# Designing a minibinder against a ribonuclease P protein

A phenylalanine sits in a loop near the N terminus of the ribonuclease P protein component from Hyphomicrobiales, a greasy ring in a stretch rich in lysine and arginine. The site around it also takes in several strands and helices.

Target sequence: MHRIVKRKDFLAAASGLRANSGPLLLQGRDRADETAPRIGLTVTKKHGNAVERNRIRRRLRAAVRDALPRAGKDGFDYVIVARRAALGTPFADLVKDIERGIARLHSGSRRPPRPAREQTARGPAHADGETLHDQ

The starting binder has 80 residues, forming three helices and a tail: SAREELLRLYRRFSEVHRRFVDEFEKEGYDQERVNRLIDELYALAYRIIDIAERELPEEREHARKFLEDRMGRIAGLPSQ

A model of the two together, with the target as the first chain:
Amino acid sequence: MHRIVKRKDFLAAASGLRANSGPLLLQGRDRADETAPRIGLTVTKKHGNAVERNRIRRRLRAAVRDALPRAGKDGFDYVIVARRAALGTPFADLVKDIERGIARLHSGSRRPPRPAREQTARGPAHADGETLHDQ
Amino acid sequence: SAREELLRLYRRFSEVHRRFVDEFEKEGYDQERVNRLIDELYALAYRIIDIAERELPEEREHARKFLEDRMGRIAGLPSQ
Repeated sequence: MHRIVKRKDFLAAASGLRANSGPLLLQGRDRADETAPRIGLTVTKKHGNAVERNRIRRRLRAAVRDALPRAGKDGFDYVIVARRAALGTPFADLVKDIERGIARLHSGSRRPPRPAREQTARGPAHADGETLHDQ
Repeated sequence: SAREELLRLYRRFSEVHRRFVDEFEKEGYDQERVNRLIDELYALAYRIIDIAERELPEEREHARKFLEDRMGRIAGLPSQ
């Protein structure tokens, strides 16, 4: 498998959950399947120091390996955006930041995925979440 | 042309991305502003991918790499 990013995956992330945690911004989306969680990592470019960015990426990848099995949920994709401050963050704190961020994503007031896949692929042209009701 | 529009979208994406990075790097960044900037980045990414996939297939790989480098790439855990 390789670095294929499908248009559908981008669109789903645009409508997904967001949470910040320490030097990290986390985004999540429900794939509506049962497969293992997946994660994407990016480090914001502040200046052109590639060595520092690669170091942050390596540390985050390792921290994800510790955090994702405990905090991630099957059927979800997560994207972590790290700012430069992650360079100075102790490794144990990066693991905690990821775990807390994922937990915050799932405890936020987001619409839950509809059960039984009734979220059908019906176009949004008709989907009006205002069937009334006080939400 | 499609190529001219793609280049314009790359420039706009880069501008919005710079604003996102500038805000996000602040210790007390405005989360609502960051969210709006991220929304705009995804909308631009959609346009870039759409043009590259439908009108400029030779640009498809470059467009995906451009976006992955800036917005992240989904991958499974190692050894899974």

All structures and effects described here are computational predictions, judged at the interface, and none is measured. Each variant is compared with the working design, the best one so far. Replacements always refer to the binder.

## 1. E25Y + E68L + P78Y

These three replacements make the modelled interaction much weaker, and the binder has no reliable placement. Its E25, in helix 1, had hydrogen-bonded to target T44 and the R84 backbone while lying against K46 and R83. Positions 68 and 78 contributed little contact. Losing an acid from that basic patch is a plausible cause, though the replacements cannot be separated.

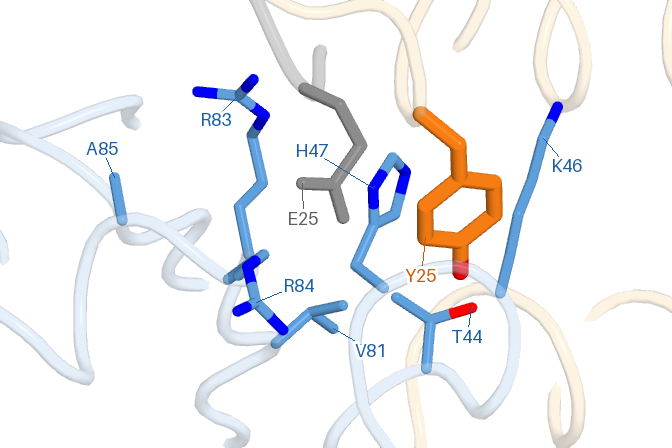
E25Y near target T44, K46, R83 and R84, with the old side chain gray, the new one orange and target residues blue. Dashes in these pictures mark polar contacts in a single prediction; the text counts only contacts that most of the models share.

## 2. L67K

With L67K, the modelled interaction weakens sharply. The leucine, in helix 3, rested against target F10, and no dependable pose emerges with lysine. A positive charge is probably a poor partner for that ring, especially in an already basic region.

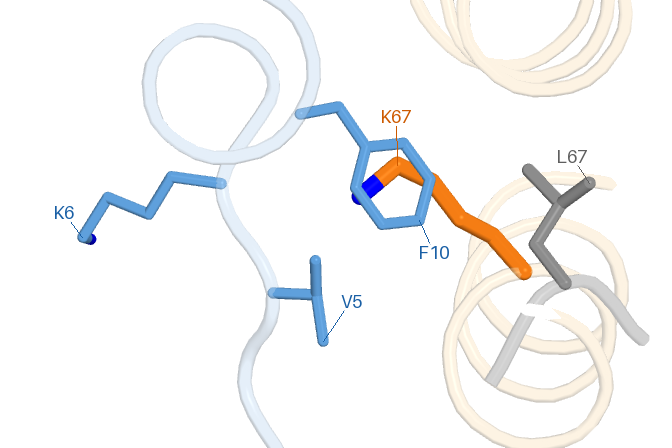
L67K near target V5, K6 and F10.

## 3. E25M + Y46H + P78V

This combination gives a far weaker modelled interaction, with no settled binding geometry. Methionine lacks the carboxylate of binder E25. Histidine shortens binder Y46, which reached from helix 2 to hydrogen-bond with target R7 and press against R7 and L11. Either loss could matter, as could removing the tail's proline.

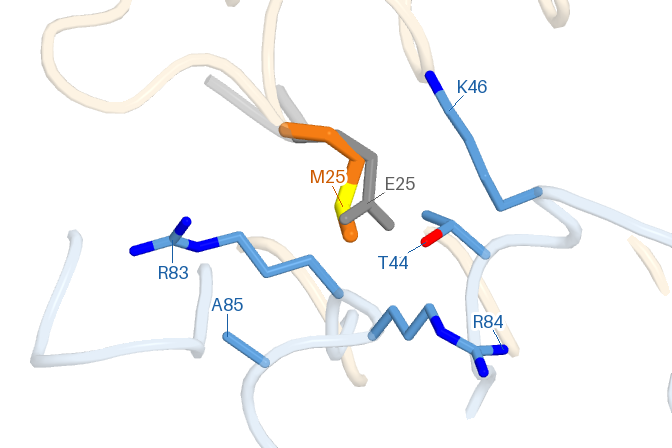
E25M near target T44, K46, R83 and R84.

## 4. K26I

K26I weakens the modelled interaction and leaves the pose uncertain. The lysine only grazed target R83, so contacts do not explain the result. A branched side chain may suit the loop after helix 1 poorly.

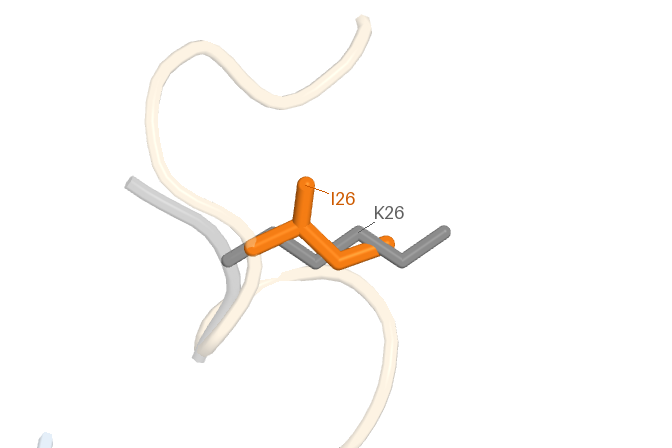
K26I, with no target residue close enough to be drawn.

## 5. M71L + A75G

The modelled interaction gets stronger with this pair, which enters the working design. Binder position 71, in helix 3, still only brushes target T42 and V79, and position 75, in the tail, keeps its backbone hydrogen bond to I39.

The differences appear elsewhere. Binder V21, E68 and L77 gain contacts with target K46, F10 and L41, respectively, while hydrogen bonds to the R18 backbone and Q27 disappear. Glycine may let the tail settle more easily, but neither replacement is tested alone.

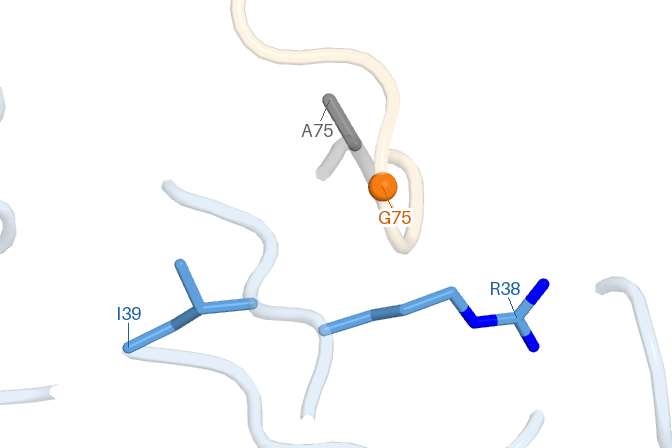
A75G beside target R38 and I39.

## 6. Y29K + A45L

Together these leave the modelled interaction much weaker and the complex poorly defined. Binder Y29, in a loop, lay against target N20 and hydrogen-bonded to it, while A45, in helix 2, just reached L11. The loss of the ring, the added charge or crowding by leucine could each contribute.

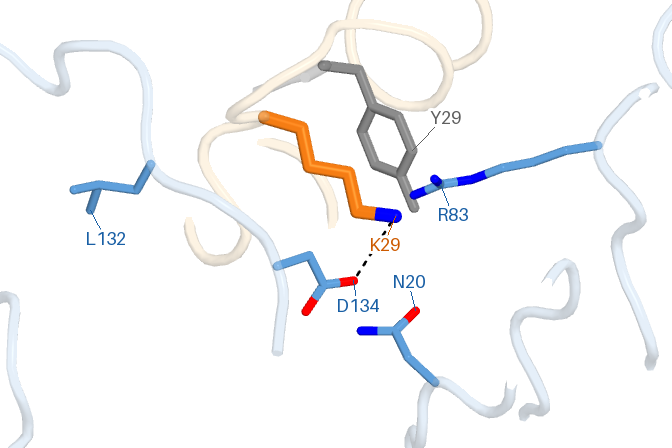
Y29K near target N20 and R83.

## 7. I74A

I74A strengthens the modelled interaction and is carried forward. In the binder's tail, isoleucine touched target R38, D77 and V79, whereas alanine touches only D77. Binder Y42 regains its hydrogen bond to target Q27, although Y46 loses contact with A14. Fewer contacts can accompany a better prediction, perhaps here because a small side chain lets the tail fit more comfortably against the strands.

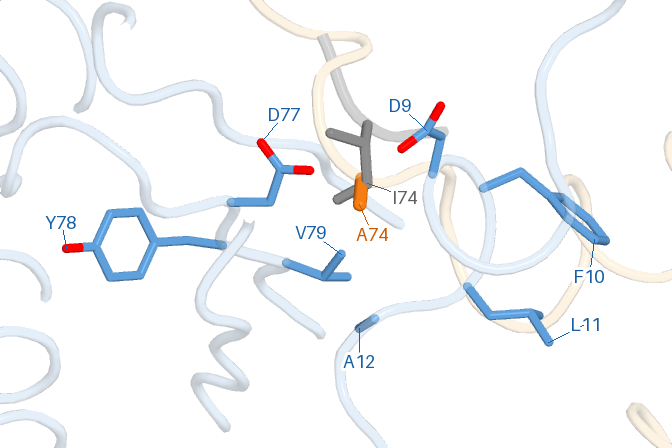
I74A near target D9, D77 and V79.

## 8. A74E

Glutamate at the same position makes the modelled interaction far weaker. It meets target D9 instead of D77, the binder shifts, and binder L77 loses its contacts with G40, L41 and R61. A longer, acidic side chain probably fits badly between two aspartates, however basic the target is overall.

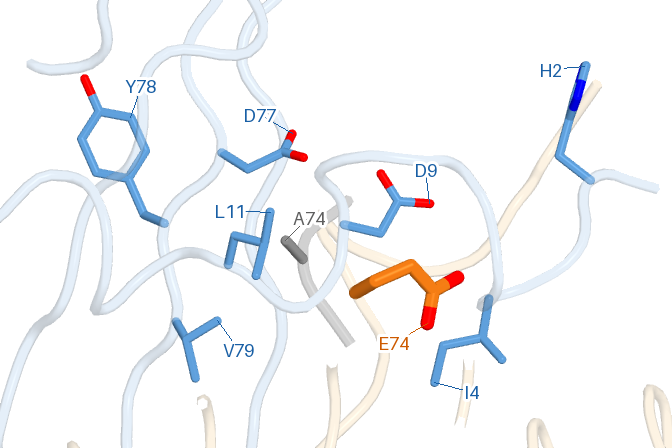
A74E near target D9, D77 and V79.

## 9. Y42F + Q80D

A steep weakening of the modelled interaction follows these two replacements, and no pose can be trusted. Binder Y42, in helix 2, rested on target L11 and hydrogen-bonded to Q27 through a hydroxyl that phenylalanine lacks. Binder Q80 only skimmed target R65, but its simultaneous replacement prevents blaming the hydroxyl alone.

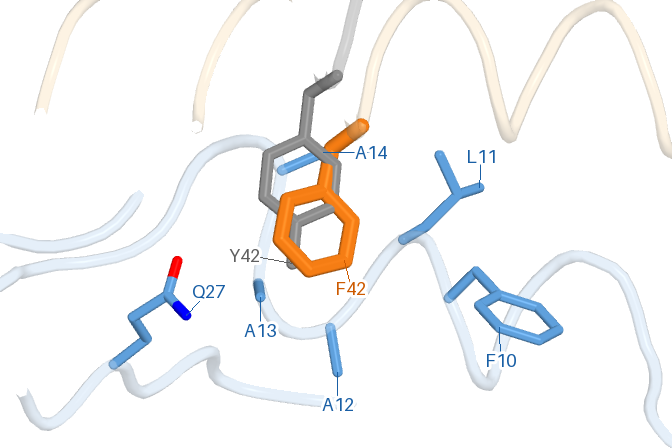
Y42F near target L11 and Q27.

## 10. A74T

The modelled interaction gets weaker with A74T. Threonine still touches target D77, but the pose moves, separating binder Y42 from target L11 and binder L77 from I39 and G40. Alanine has now outperformed isoleucine, glutamate and threonine, which suggests that space is limited here.

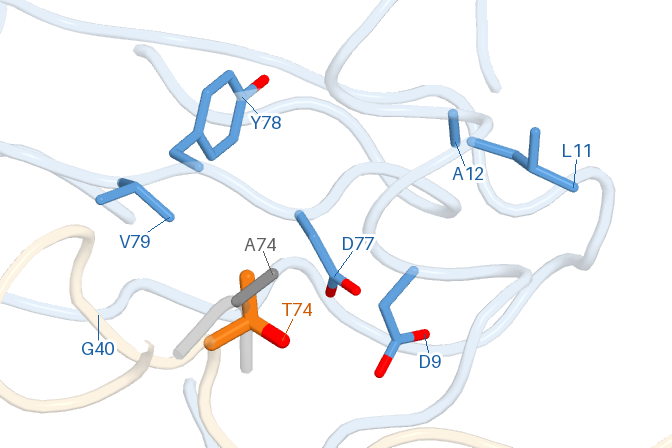
A74T near target D9, G40 and D77.

## 11. Y42M

On its own, Y42M greatly weakens the modelled interaction, leaving no convincing placement. Methionine is hydrophobic enough for target L11 but offers neither a flat ring nor a hydroxyl for Q27. Both variants that remove this tyrosine fare poorly, suggesting that its combination of shape and polarity matters.

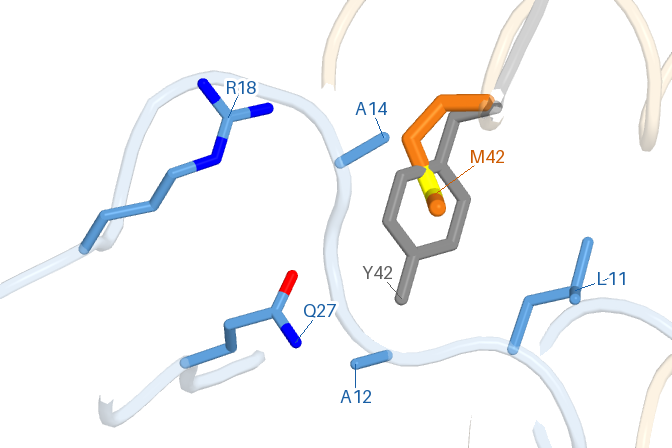
Y42M near target L11, A14 and Q27.

## 12. Q31T

Q31T leaves the modelled interaction about the same, and the working design keeps glutamine. That residue, in helix 2, hydrogen-bonded to target N20, which the shorter threonine hardly reaches. Binder K26 also loses its backbone bond to target R83, and Y42 its contacts with L11 and Q27. These contacts seem individually dispensable, so the Q27 bond may not fully explain the preference for Y42.

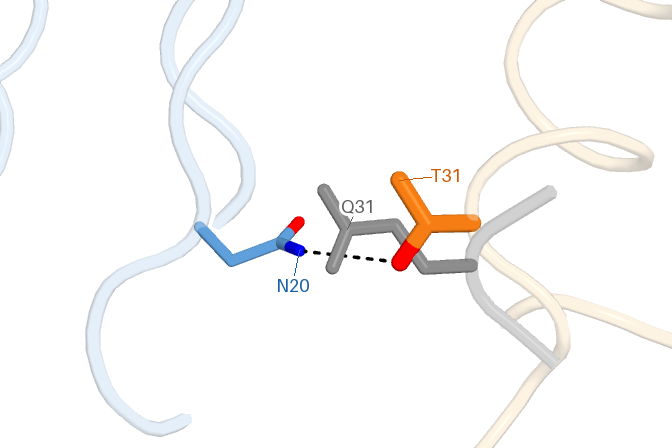
Q31T beside target N20.

## 13. A45V

The modelled interaction is much weaker with A45V, and the binder's position becomes uncertain. Alanine had no consistent target contact, so no lost bond explains this. Both valine here and leucine in variant 6 add bulk, which may disturb the packing around helix 2.

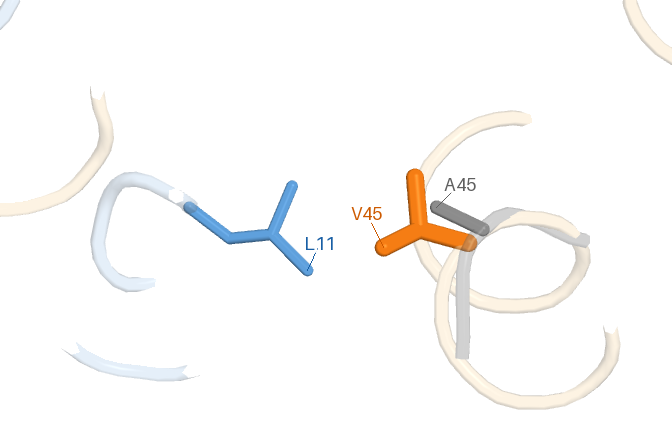
A45V near target L11.

## 14. G76Q

G76Q yields a stronger modelled interaction and joins the working design. Glycine only lightly touched target I39 and G40. Glutamine pairs backbone to backbone with I39, lies against G40 and hydrogen-bonds to the L41 backbone. Binder L77 gives up G40 and L41, while Q80 gains R65. The added bonds probably fasten the tail along the target strand, whose backbone offers polar partners even at hydrophobic residues.

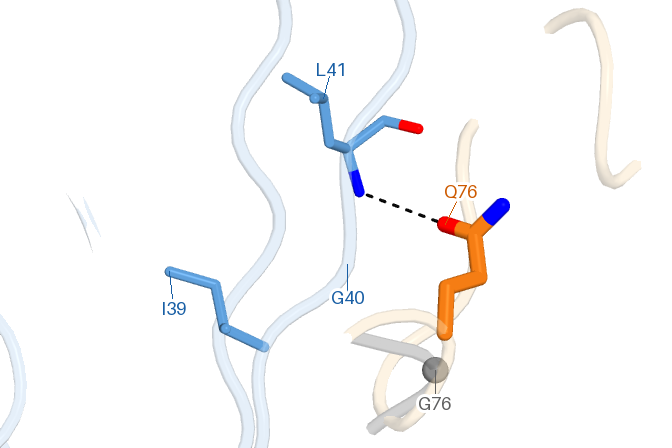
G76Q beside target I39, G40 and L41.

## 15. K26F + L77I

This pair weakens the modelled interaction greatly and produces no reliable pose. Binder K26 had a backbone hydrogen bond to target R83. Binder L77 had one to I39 and also nestled against I39, R61 and V64. Isoleucine's different branching may spoil that fit, but a hydrophobic residue at 26 has already fared poorly alone.

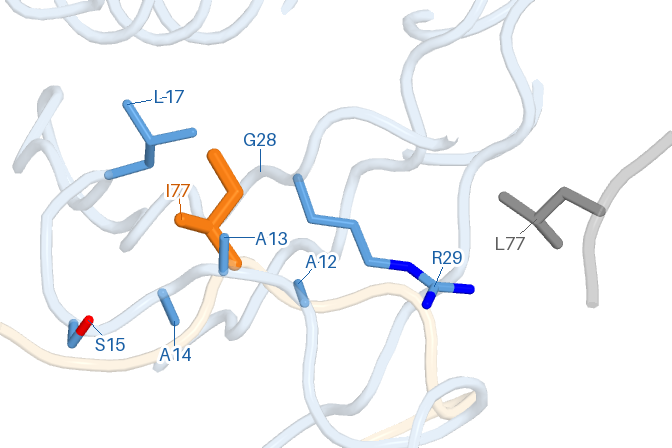
L77I with target A12, A13, A14 and R29.

## 16. I51L + R64I + S79K

With these three, the modelled interaction becomes stronger, and all are kept. In helix 3, binder R64 touched target V5, and isoleucine now contacts both V5 and F10. Binder E68 gains contact with F10, R73 with V5, and R60 hydrogen-bonds to the V5 backbone.

Neither L51 nor K79 touches the target consistently. Exchanging a positive charge for a hydrophobic group near F10 is therefore an attractive explanation, though no variant isolates it.

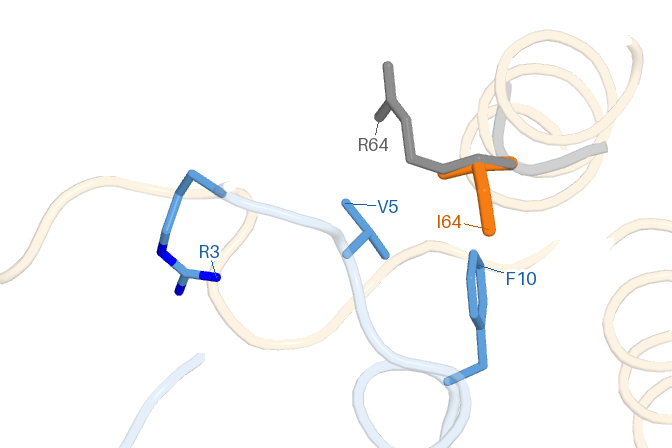
R64I near target R3, V5 and F10.

## 17. L71Y

L71Y makes the modelled interaction considerably weaker. Binder L71 by now rests on target F10, whereas tyrosine hydrogen-bonds to Q27 and contacts V81. The pose shifts, and binder F24, E25 and Y46 lose contacts with target T44, K46 and the R7 backbone, respectively. The larger ring apparently gains its bond at the expense of the wider fit.

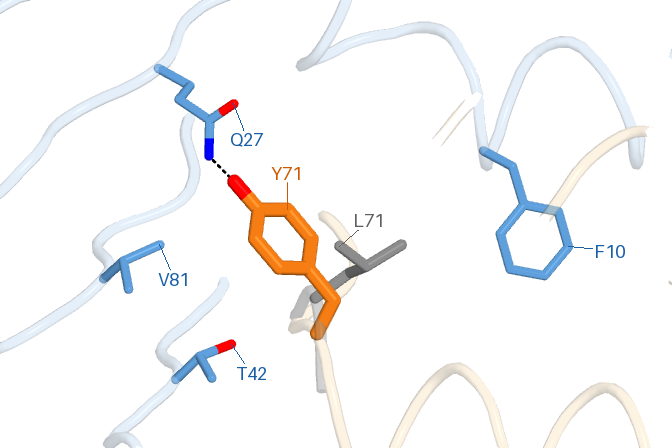
L71Y near target F10, Q27, T42 and V81.

## The resulting design

Variant 16 is the best overall, carrying I51L + R64I + M71L + I74A + A75G + G76Q + S79K. Its modelled interaction is far stronger than that of the starting design, and its interface is predicted with confidence.

Final sequence: SAREELLRLYRRFSEVHRRFVDEFEKEGYDQERVNRLIDELYALAYRIIDLAERELPEEREHAIKFLEDRLGRAGQLPKQ

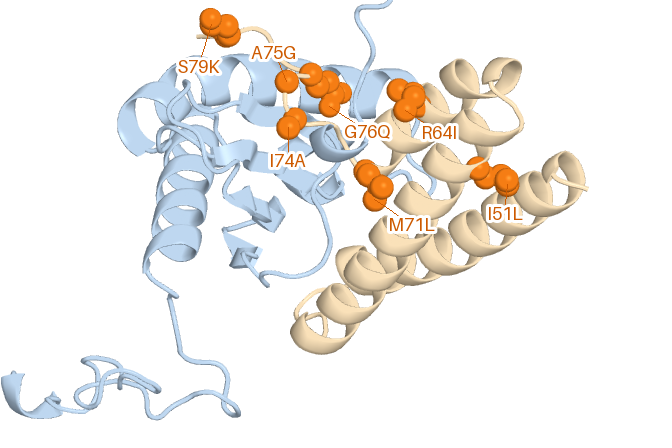
The final complex, with the target pale blue, the binder pale orange and side chains that differ from the start as orange spheres.

## What this target wants from a binder

The predictions favor a hydrophobic cradle around target F10, built from binder I49, I64, L67 and L71 and flanked by Y42 and Y46. They disfavor lysine at 67, tyrosine at 71 and methionine at 42.

They also favor a tail that follows target I39 to L41 through backbone hydrogen bonds. Alanine is the preferred residue tested at 74, and glutamine improves on glycine at 76. The best design pairs these with G75 and with L77, which rests against target R61 and V64.

Elsewhere, the final model places binder F24 against target L25 and V81, and acids beside basic residues: binder D22 and E25 at target K46, D39 at R18, and D50 at R7. These were not tested individually, so their support is mainly structural.

Finally, the predictions favor keeping binder position 45 small and 26 as lysine, and avoiding an acid at 74, near target D9 and D77. Even a position with little direct contact can be sensitive to the size and chemistry of its side chain.